# Fitting an antibody to pertussis toxin subunit 5

Let's begin with the surface our antibody covers on pertussis toxin subunit 5. It is mostly loops, with parts of several strands and a short stretch of helix, and it mixes acidic side chains with prolines and aromatic rings.

Here is the target: GLPTHLYKNFTVQELALKLKGKNQEFCLTAFMSGRSLVRACLSDAGHEHDTWFDTMLGFAISAYALKSRIALTVEDSPYPGTPGDLLELQICPLNGYCE

And here is our starting antibody Fv: VH: QVQLVQSGAEVKKPGASVKVSCKASGYTFLPYAINWMRQAPGQGLEWMGWIILFDGTTKYADKFQGRVTFTLDTSISTAYMELSRLRSDDTAVYYCARSSRRRRGGLLYWGQGTLVTVSS VL: DVVMTQSPLSLPVTLGQPASISCRSSQSLLYDDGDTYLHWYLQKPGQSPQLLIYKVSNKISGVPDRFSGSGSGTDFTLKISRVEAEDVGVYYCMQGYQYPYTFGQGTKLEIK

Folding the sequences together gives this model.
């Protein structure tokens, strides 16, 4: 299976929300000095009771706006050269680090 | 790495029920759908439905509505498919598979299959 | 239901030669998000199916370059440029456009 990766103490360099028909997807680019950029995306599930997308987007927006360090868990994409799936997002302590 | 491991083969009589388990390993369980398919001997694949493990939302193919129930136990990362009122034409290998994306994805990870034999 | 029709159902091929498998849907698989939900699987003898190609033409990581998918609307093709012994098995197309999701009948590829 595809591996998952945990990236600690990155910051959100870019956040993009896209509409594609009735579907929504957001992608973030995470940055840490001395490390390669990390891109991860989350697509909506396409049903009315799914709040996971909105919650994760809200966390990402907050992290971007606060310029907070984050930890993110990403599953590799099955497609070469495409962003992985964002599985988990933690905002680190303000002015601090994720352990 | 994601693996789906299913419960072992079962032999049932007509009218009985069967419950097949599908245990996921790895982190990728909760936001994705687990789909259930079956394959009768020498035949093609038939989709039965899915369950989204984050919130338990289910979709059943109309053909199986009323006979199949998908459930989950998130504490052990396991999805279940229960098929009731079994008939001989329910004899098949049953597969669970996880989608590649949350929405309408291809079926990326497949369990090893569970043979269910229904005979009198 | 969307009917998926594959041809041929049996495909004997000489090693090193090309192979082509056709899949036709009873209605367009183009979804309102601009994507076409047609997927290809290979079921090798004694194994579970494995996803080869997602949304018409996107190869899954690890799928050899000799495999390609194409098509649009209702007509789709899986091609193998040079068949190898490991390519033996049954190939299925599947639509993820509309419930219930449905598969083609399968195309058994074997070496002659």

We number residues sequentially along each chain. Every structure and binding effect here is computed; nothing is measured. Each mutant is compared with the parent sequence, meaning the best design so far.

## 1. Heavy-chain T28F + R101Y

Heavy-chain Thr28 rests against target Glu75, while heavy-chain Arg101 hydrogen-bonds to target Ser77 and forms a salt bridge with Asp85. With both made aromatic, predicted binding is reduced, and no reliable pose emerges. Losing the charge pair may be responsible, but we cannot separate the edits.

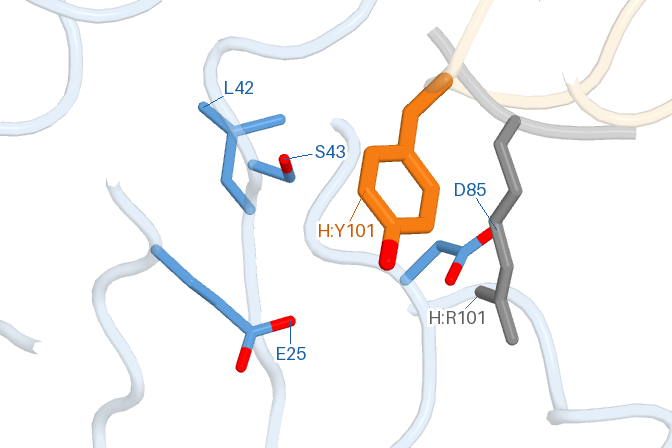
Heavy-chain R101Y near target Glu25, Leu42, Ser43 and Asp85 (blue), with the old side chain (gray) overlaid on the pose of the new one (orange). Here and below, any dashes link polar atoms that lie close in one sampled model; the description keeps to bonds found in a majority of the models.

## 2. Heavy-chain S100Y + light-chain D33Y

Heavy-chain Ser100 grazes target Pro78 and Asp85. Light-chain Asp33 touches target Lys20 and hydrogen-bonds to Asn23. The two tyrosines are predicted to be harmful. The pose is uncertain, so crowding by the larger rings is only a guess.

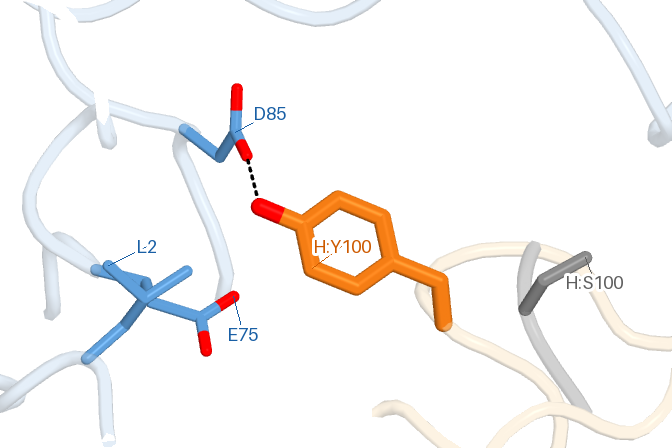
Heavy-chain S100Y with target Leu2, Glu75 and Asp85.

## 3. Light-chain D33L

Now we change only light-chain Asp33, the neighbor of target Lys20 and Asn23. Predicted binding is reduced, again without a dependable pose. Leucine offers neither a negative charge for the lysine nor a side-chain hydrogen bond for the asparagine, which may be why.

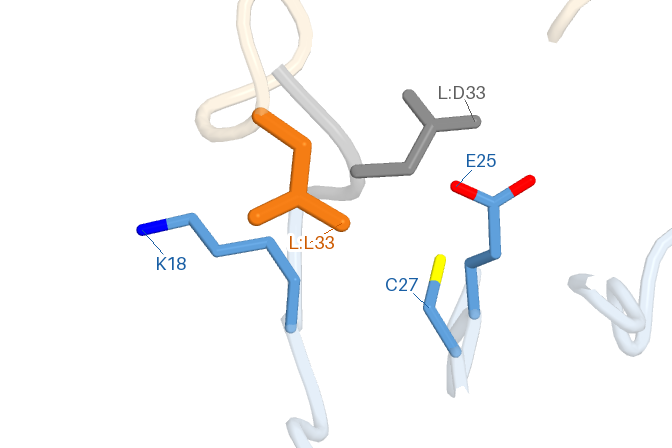
Light-chain D33L with target Lys18, Glu25 and Cys27.

## 4. Heavy-chain I52Q

Heavy-chain Ile52, in CDR-H2, lies against target His47. Glutamine here is predicted to be harmful. We cannot trust the resulting contacts, but the position may prefer a nonpolar side chain.

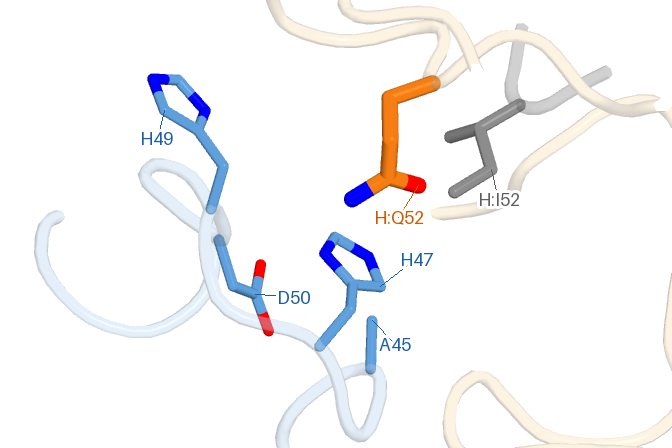
Heavy-chain I52Q with target Ala45, His47, His49 and Asp50.

## 5. Heavy-chain A33Q + R103I

Heavy-chain Ala33, in CDR-H1, makes no lasting contact. Arg103, in CDR-H3, touches target Asn23, Ala45 and Gly46 and forms a salt bridge with Asp44. Predicted binding is greatly improved, and this mutant becomes the parent sequence.

The antibody shifts, placing its Gln33 against target His47 and its Ile103 against target Tyr79. Heavy-chain Arg101 trades its salt bridge to target Asp85 for packing against Leu42 and hydrogen bonds to the backbone of Ser43 and Ala45. Heavy-chain Arg102 leaves target Asp50 and Trp52. The loop probably sits better this way, though neither edit can claim the credit alone.

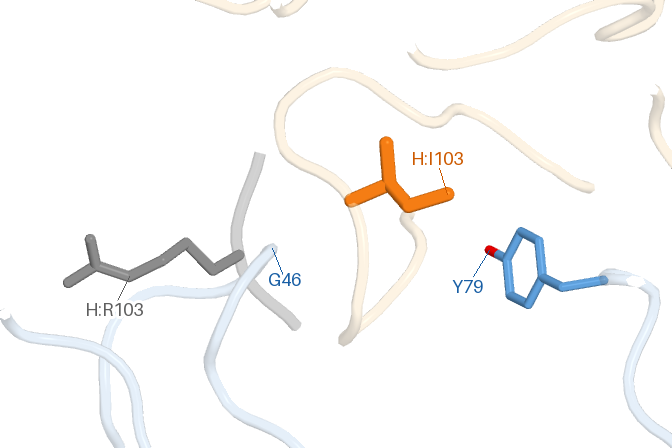
Heavy-chain R103I with target Gly46 and Tyr79, the old binder overlaid on the new pose.

## 6. Heavy-chain Y27V + Q33Y

In CDR-H1, Tyr27 skims target Thr4, Leu87 and Glu88, while heavy-chain Gln33 meets target His47. This pair is predicted to be harmless, without a clear gain, so we keep the parent sequence.

The valine touches target Thr4. The tyrosine retains the His47 contact and hydrogen-bonds to target Asp50 and the His49 backbone. But heavy-chain Tyr32 lets go of target Asp85 and Leu87, so gains and losses may cancel.

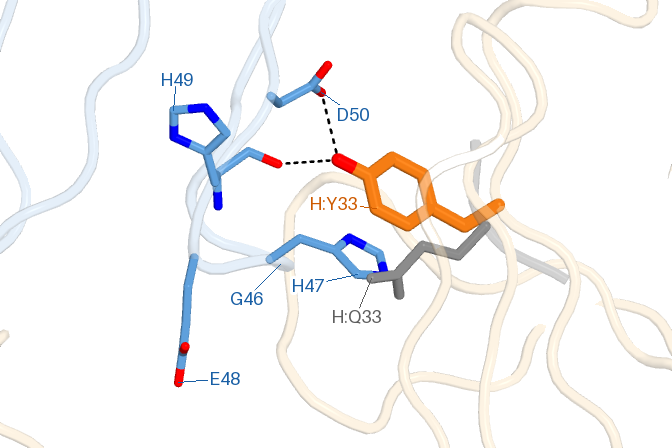
Heavy-chain Q33Y beside target residues Gly46 through Asp50.

## 7. Heavy-chain R98Y

At the base of CDR-H3, Arg98 forms a salt bridge with target Glu75. Put tyrosine there, and predicted binding is sharply reduced.

The new ring finds no stable partner. Heavy-chain Tyr27 picks up target Glu75, but heavy-chain Tyr32 and Gln33 lose contacts. We can infer that the charge pair helps hold the surrounding interface in place.

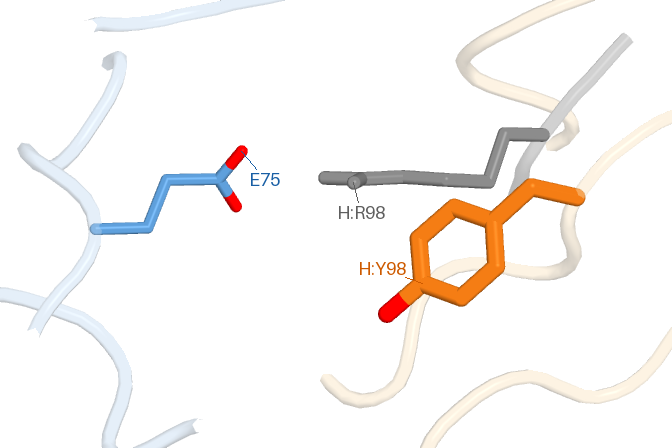
Heavy-chain R98Y with target Glu75.

## 8. Light-chain K59R

Light-chain Lys59, in CDR-L2, only brushes target Pro80. With arginine, predicted binding is essentially unchanged, and the parent sequence stays. The contact remains just as faint, as we might expect when one positive side chain replaces another at the rim.

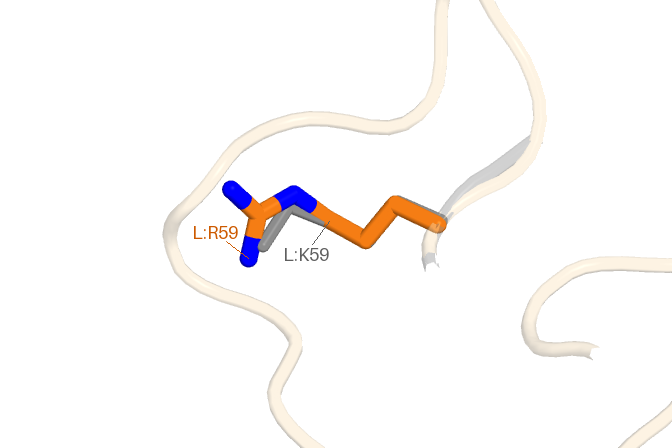
Light-chain K59R, with no target residue close enough to draw.

## 9. Heavy-chain I52L

We return to heavy-chain Ile52, still against target His47. Leucine is predicted to be slightly helpful, and we carry it forward.

It now packs against target Asp50, and heavy-chain Ser99 gains a hydrogen bond to target His47, although contacts with target Glu48 are lost. Taken with the glutamine mutant, from an earlier parent sequence, this suggests a nonpolar position where branching fine-tunes the fit.

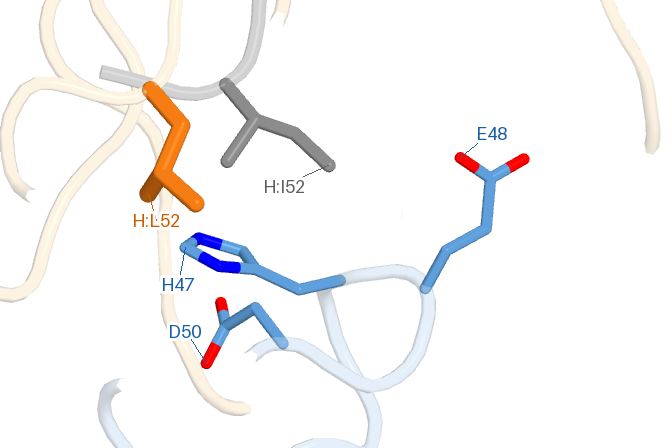
Heavy-chain I52L with target His47, Glu48 and Asp50.

## 10. Light-chain K59R

In the new parent sequence, light-chain Lys59 still hardly reaches target Pro80. Arginine is again predicted to be harmless, and is not kept. It too only grazes the proline, probably leaving it little influence.

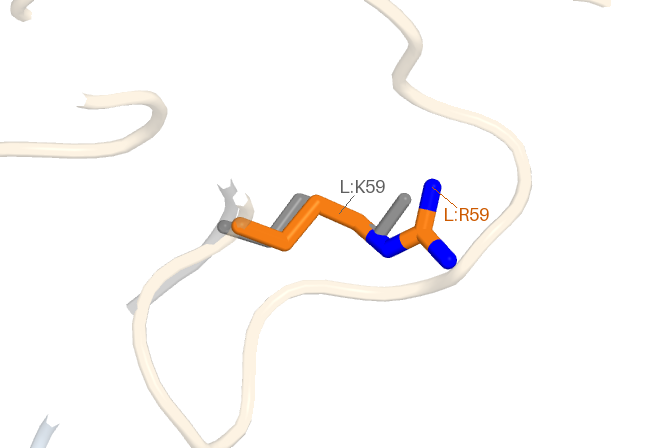
Light-chain K59R, with no target residue within drawing range.

## 11. Heavy-chain R102M

Heavy-chain Arg102 is busy: on the target, it leans on Tyr79, hydrogen-bonds to Thr82 and the backbone of Pro83 and Gly84, and forms a salt bridge with Asp85. With methionine, predicted binding is about unchanged, so arginine stays.

Methionine packs against target Tyr79 and Thr82 without those polar bonds. Perhaps a long, flexible chain is enough, since polar bonds must repay the cost of shedding water.

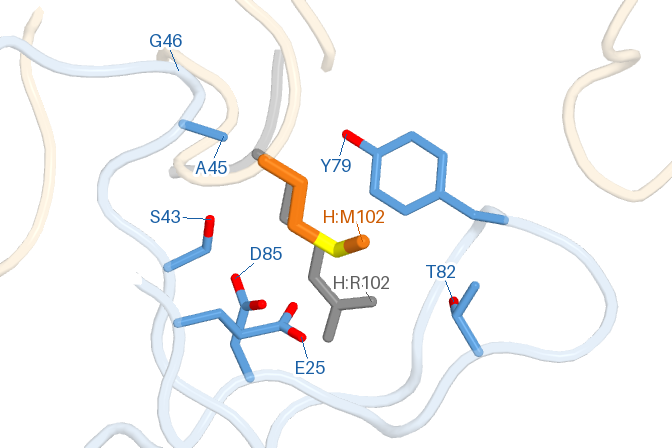
Heavy-chain R102M with target residues including Tyr79, Thr82 and Asp85.

## 12. Heavy-chain R102L + light-chain I60D

Here that same arginine, spanning target Tyr79 and Asp85, changes alongside light-chain Ile60, which covers target Pro78 and Tyr79. The combination is predicted to be very harmful, and no pose is convincing. A charge against two rings is a plausible cause, but branched leucine might also fit poorly where methionine is tolerated.

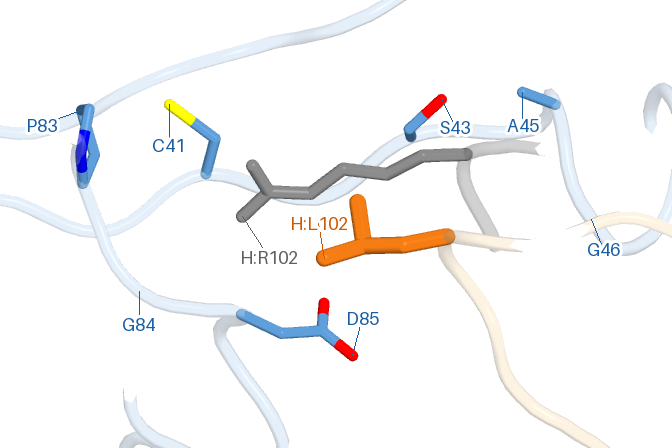
Heavy-chain R102L with target residues including Ser43, Pro83, Gly84 and Asp85.

## 13. Heavy-chain G106L

Heavy-chain Gly106, in CDR-H3, has no consistent contact with the target. Predicted binding is slightly improved by leucine, which joins the parent sequence.

The new side chain reaches target Tyr79, likely adding nonpolar cover to the ring. The gain may be modest because other contacts go, including that of heavy-chain Leu108 with target Pro78.

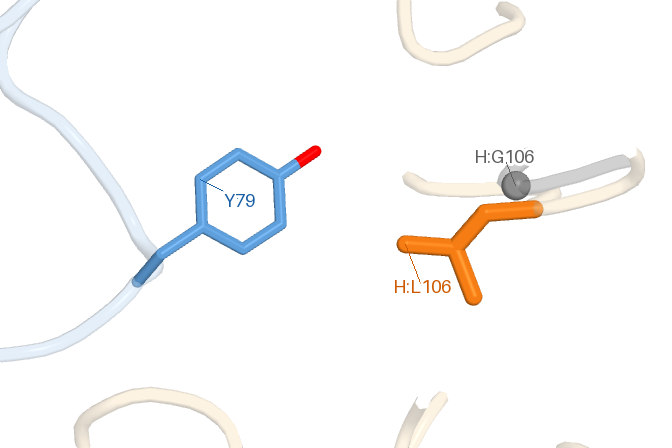
Heavy-chain G106L with target Tyr79.

## 14. Heavy-chain F54Y

Heavy-chain Phe54, in CDR-H2, sits against Thr51 and Trp52 in the target's helix. Adding a hydroxyl leaves predicted binding roughly unchanged, and we keep phenylalanine.

Tyrosine hydrogen-bonds to target Asp50 and the backbone of Thr51 and Trp52, while heavy-chain Leu52 loses its contact with that aspartate. The new bonds may merely replace bonds to water.

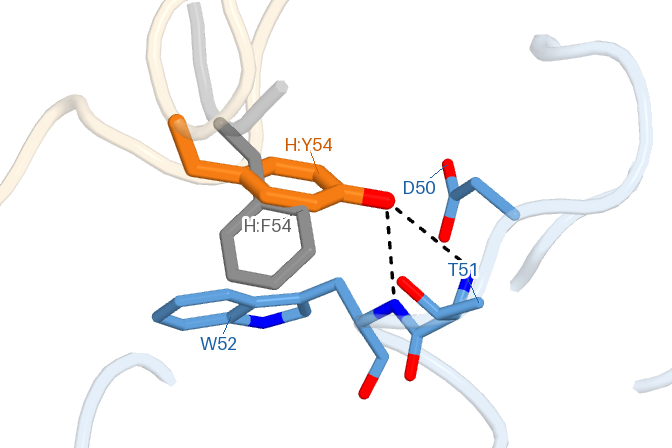
Heavy-chain F54Y with target Asp50, Thr51 and Trp52.

## 15. Light-chain I60M

Light-chain Ile60, in CDR-L2, lies across target Pro78 and Tyr79. Methionine is predicted to be harmless, though it is not carried forward. It covers the same two residues, suggesting that nonpolar character matters more here than exact shape.

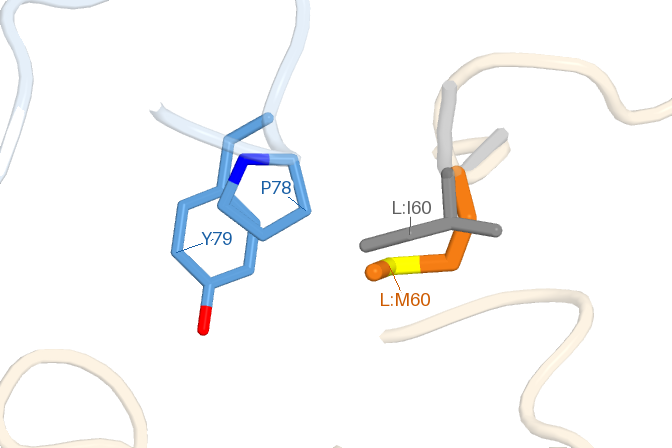
Light-chain I60M with target Pro78 and Tyr79.

## 16. Heavy-chain S100L + light-chain S61Y

Heavy-chain Ser100 hydrogen-bonds to target Tyr79. Light-chain Ser61 bonds to the backbone of target Pro78 through both its hydroxyl and its own backbone. When both grow larger, predicted binding is greatly reduced.

Both replacements touch target Pro78, and the tyrosine also reaches target Leu2, but those hydrogen bonds disappear. Bulk seems a poor substitute for close polar contacts, though either edit could be to blame.

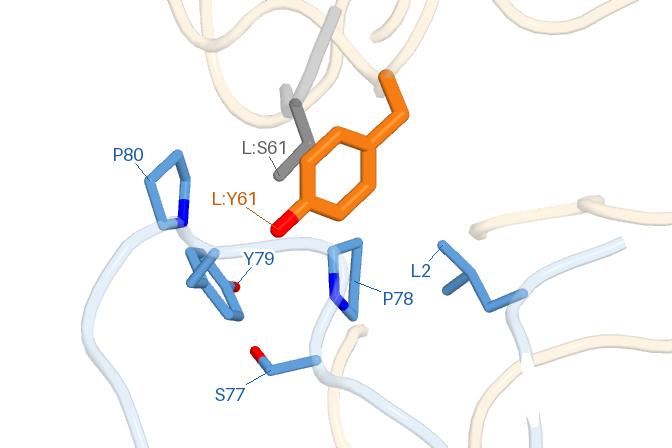
Light-chain S61Y with target Leu2, Ser77, Pro78, Tyr79 and Pro80.

## What this target wants from a binder

Our best design is mutant 13, carrying heavy-chain A33Q + I52L + R103I + G106L. Its predicted binding is greatly improved over the start, and its interface is modelled with confidence.

Here is its sequence: VH: QVQLVQSGAEVKKPGASVKVSCKASGYTFLPYQINWMRQAPGQGLEWMGWILLFDGTTKYADKFQGRVTFTLDTSISTAYMELSRLRSDDTAVYYCARSSRRIRGLLLYWGQGTLVTVSS VL: DVVMTQSPLSLPVTLGQPASISCRSSQSLLYDDGDTYLHWYLQKPGQSPQLLIYKVSNKISGVPDRFSGSGSGTDFTLKISRVEAEDVGVYYCMQGYQYPYTFGQGTKLEIK

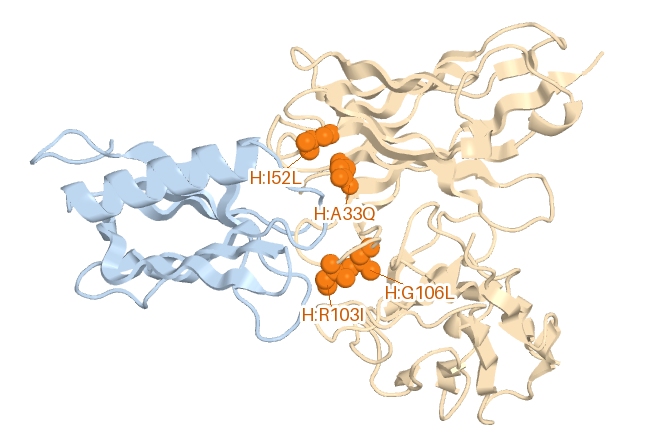
The final complex, with the target pale blue, the binder pale orange and side chains that differ from the start as orange spheres.

The predictions favor nonpolar cover around target Pro78 and Tyr79, supplied here by heavy-chain Ile103, Leu106 and Leu108 and light-chain Tyr54 and Ile60. Around target His47, Asp50 and Trp52, they favor leucine at heavy-chain 52 and accept phenylalanine or tyrosine at 54. Heavy-chain Gln33 fits here too, although its benefit is seen only together with Ile103.

They also favor keeping heavy-chain Arg98 opposite target Glu75, and light-chain Asp33 beside target Lys20. Paired edits give less direct support to heavy-chain Arg101, which ends up bridging to target Asp50, and to the small serines at heavy-chain 100 and light-chain 61.

What should we avoid? The predictions argue against giving up the salt bridge to target Glu75 or putting glutamine at heavy-chain 52, and more tentatively against a negative charge at light-chain 60 or enlarging both serines. And extra hydrogen bonds, however attractive they look, need not improve predicted binding.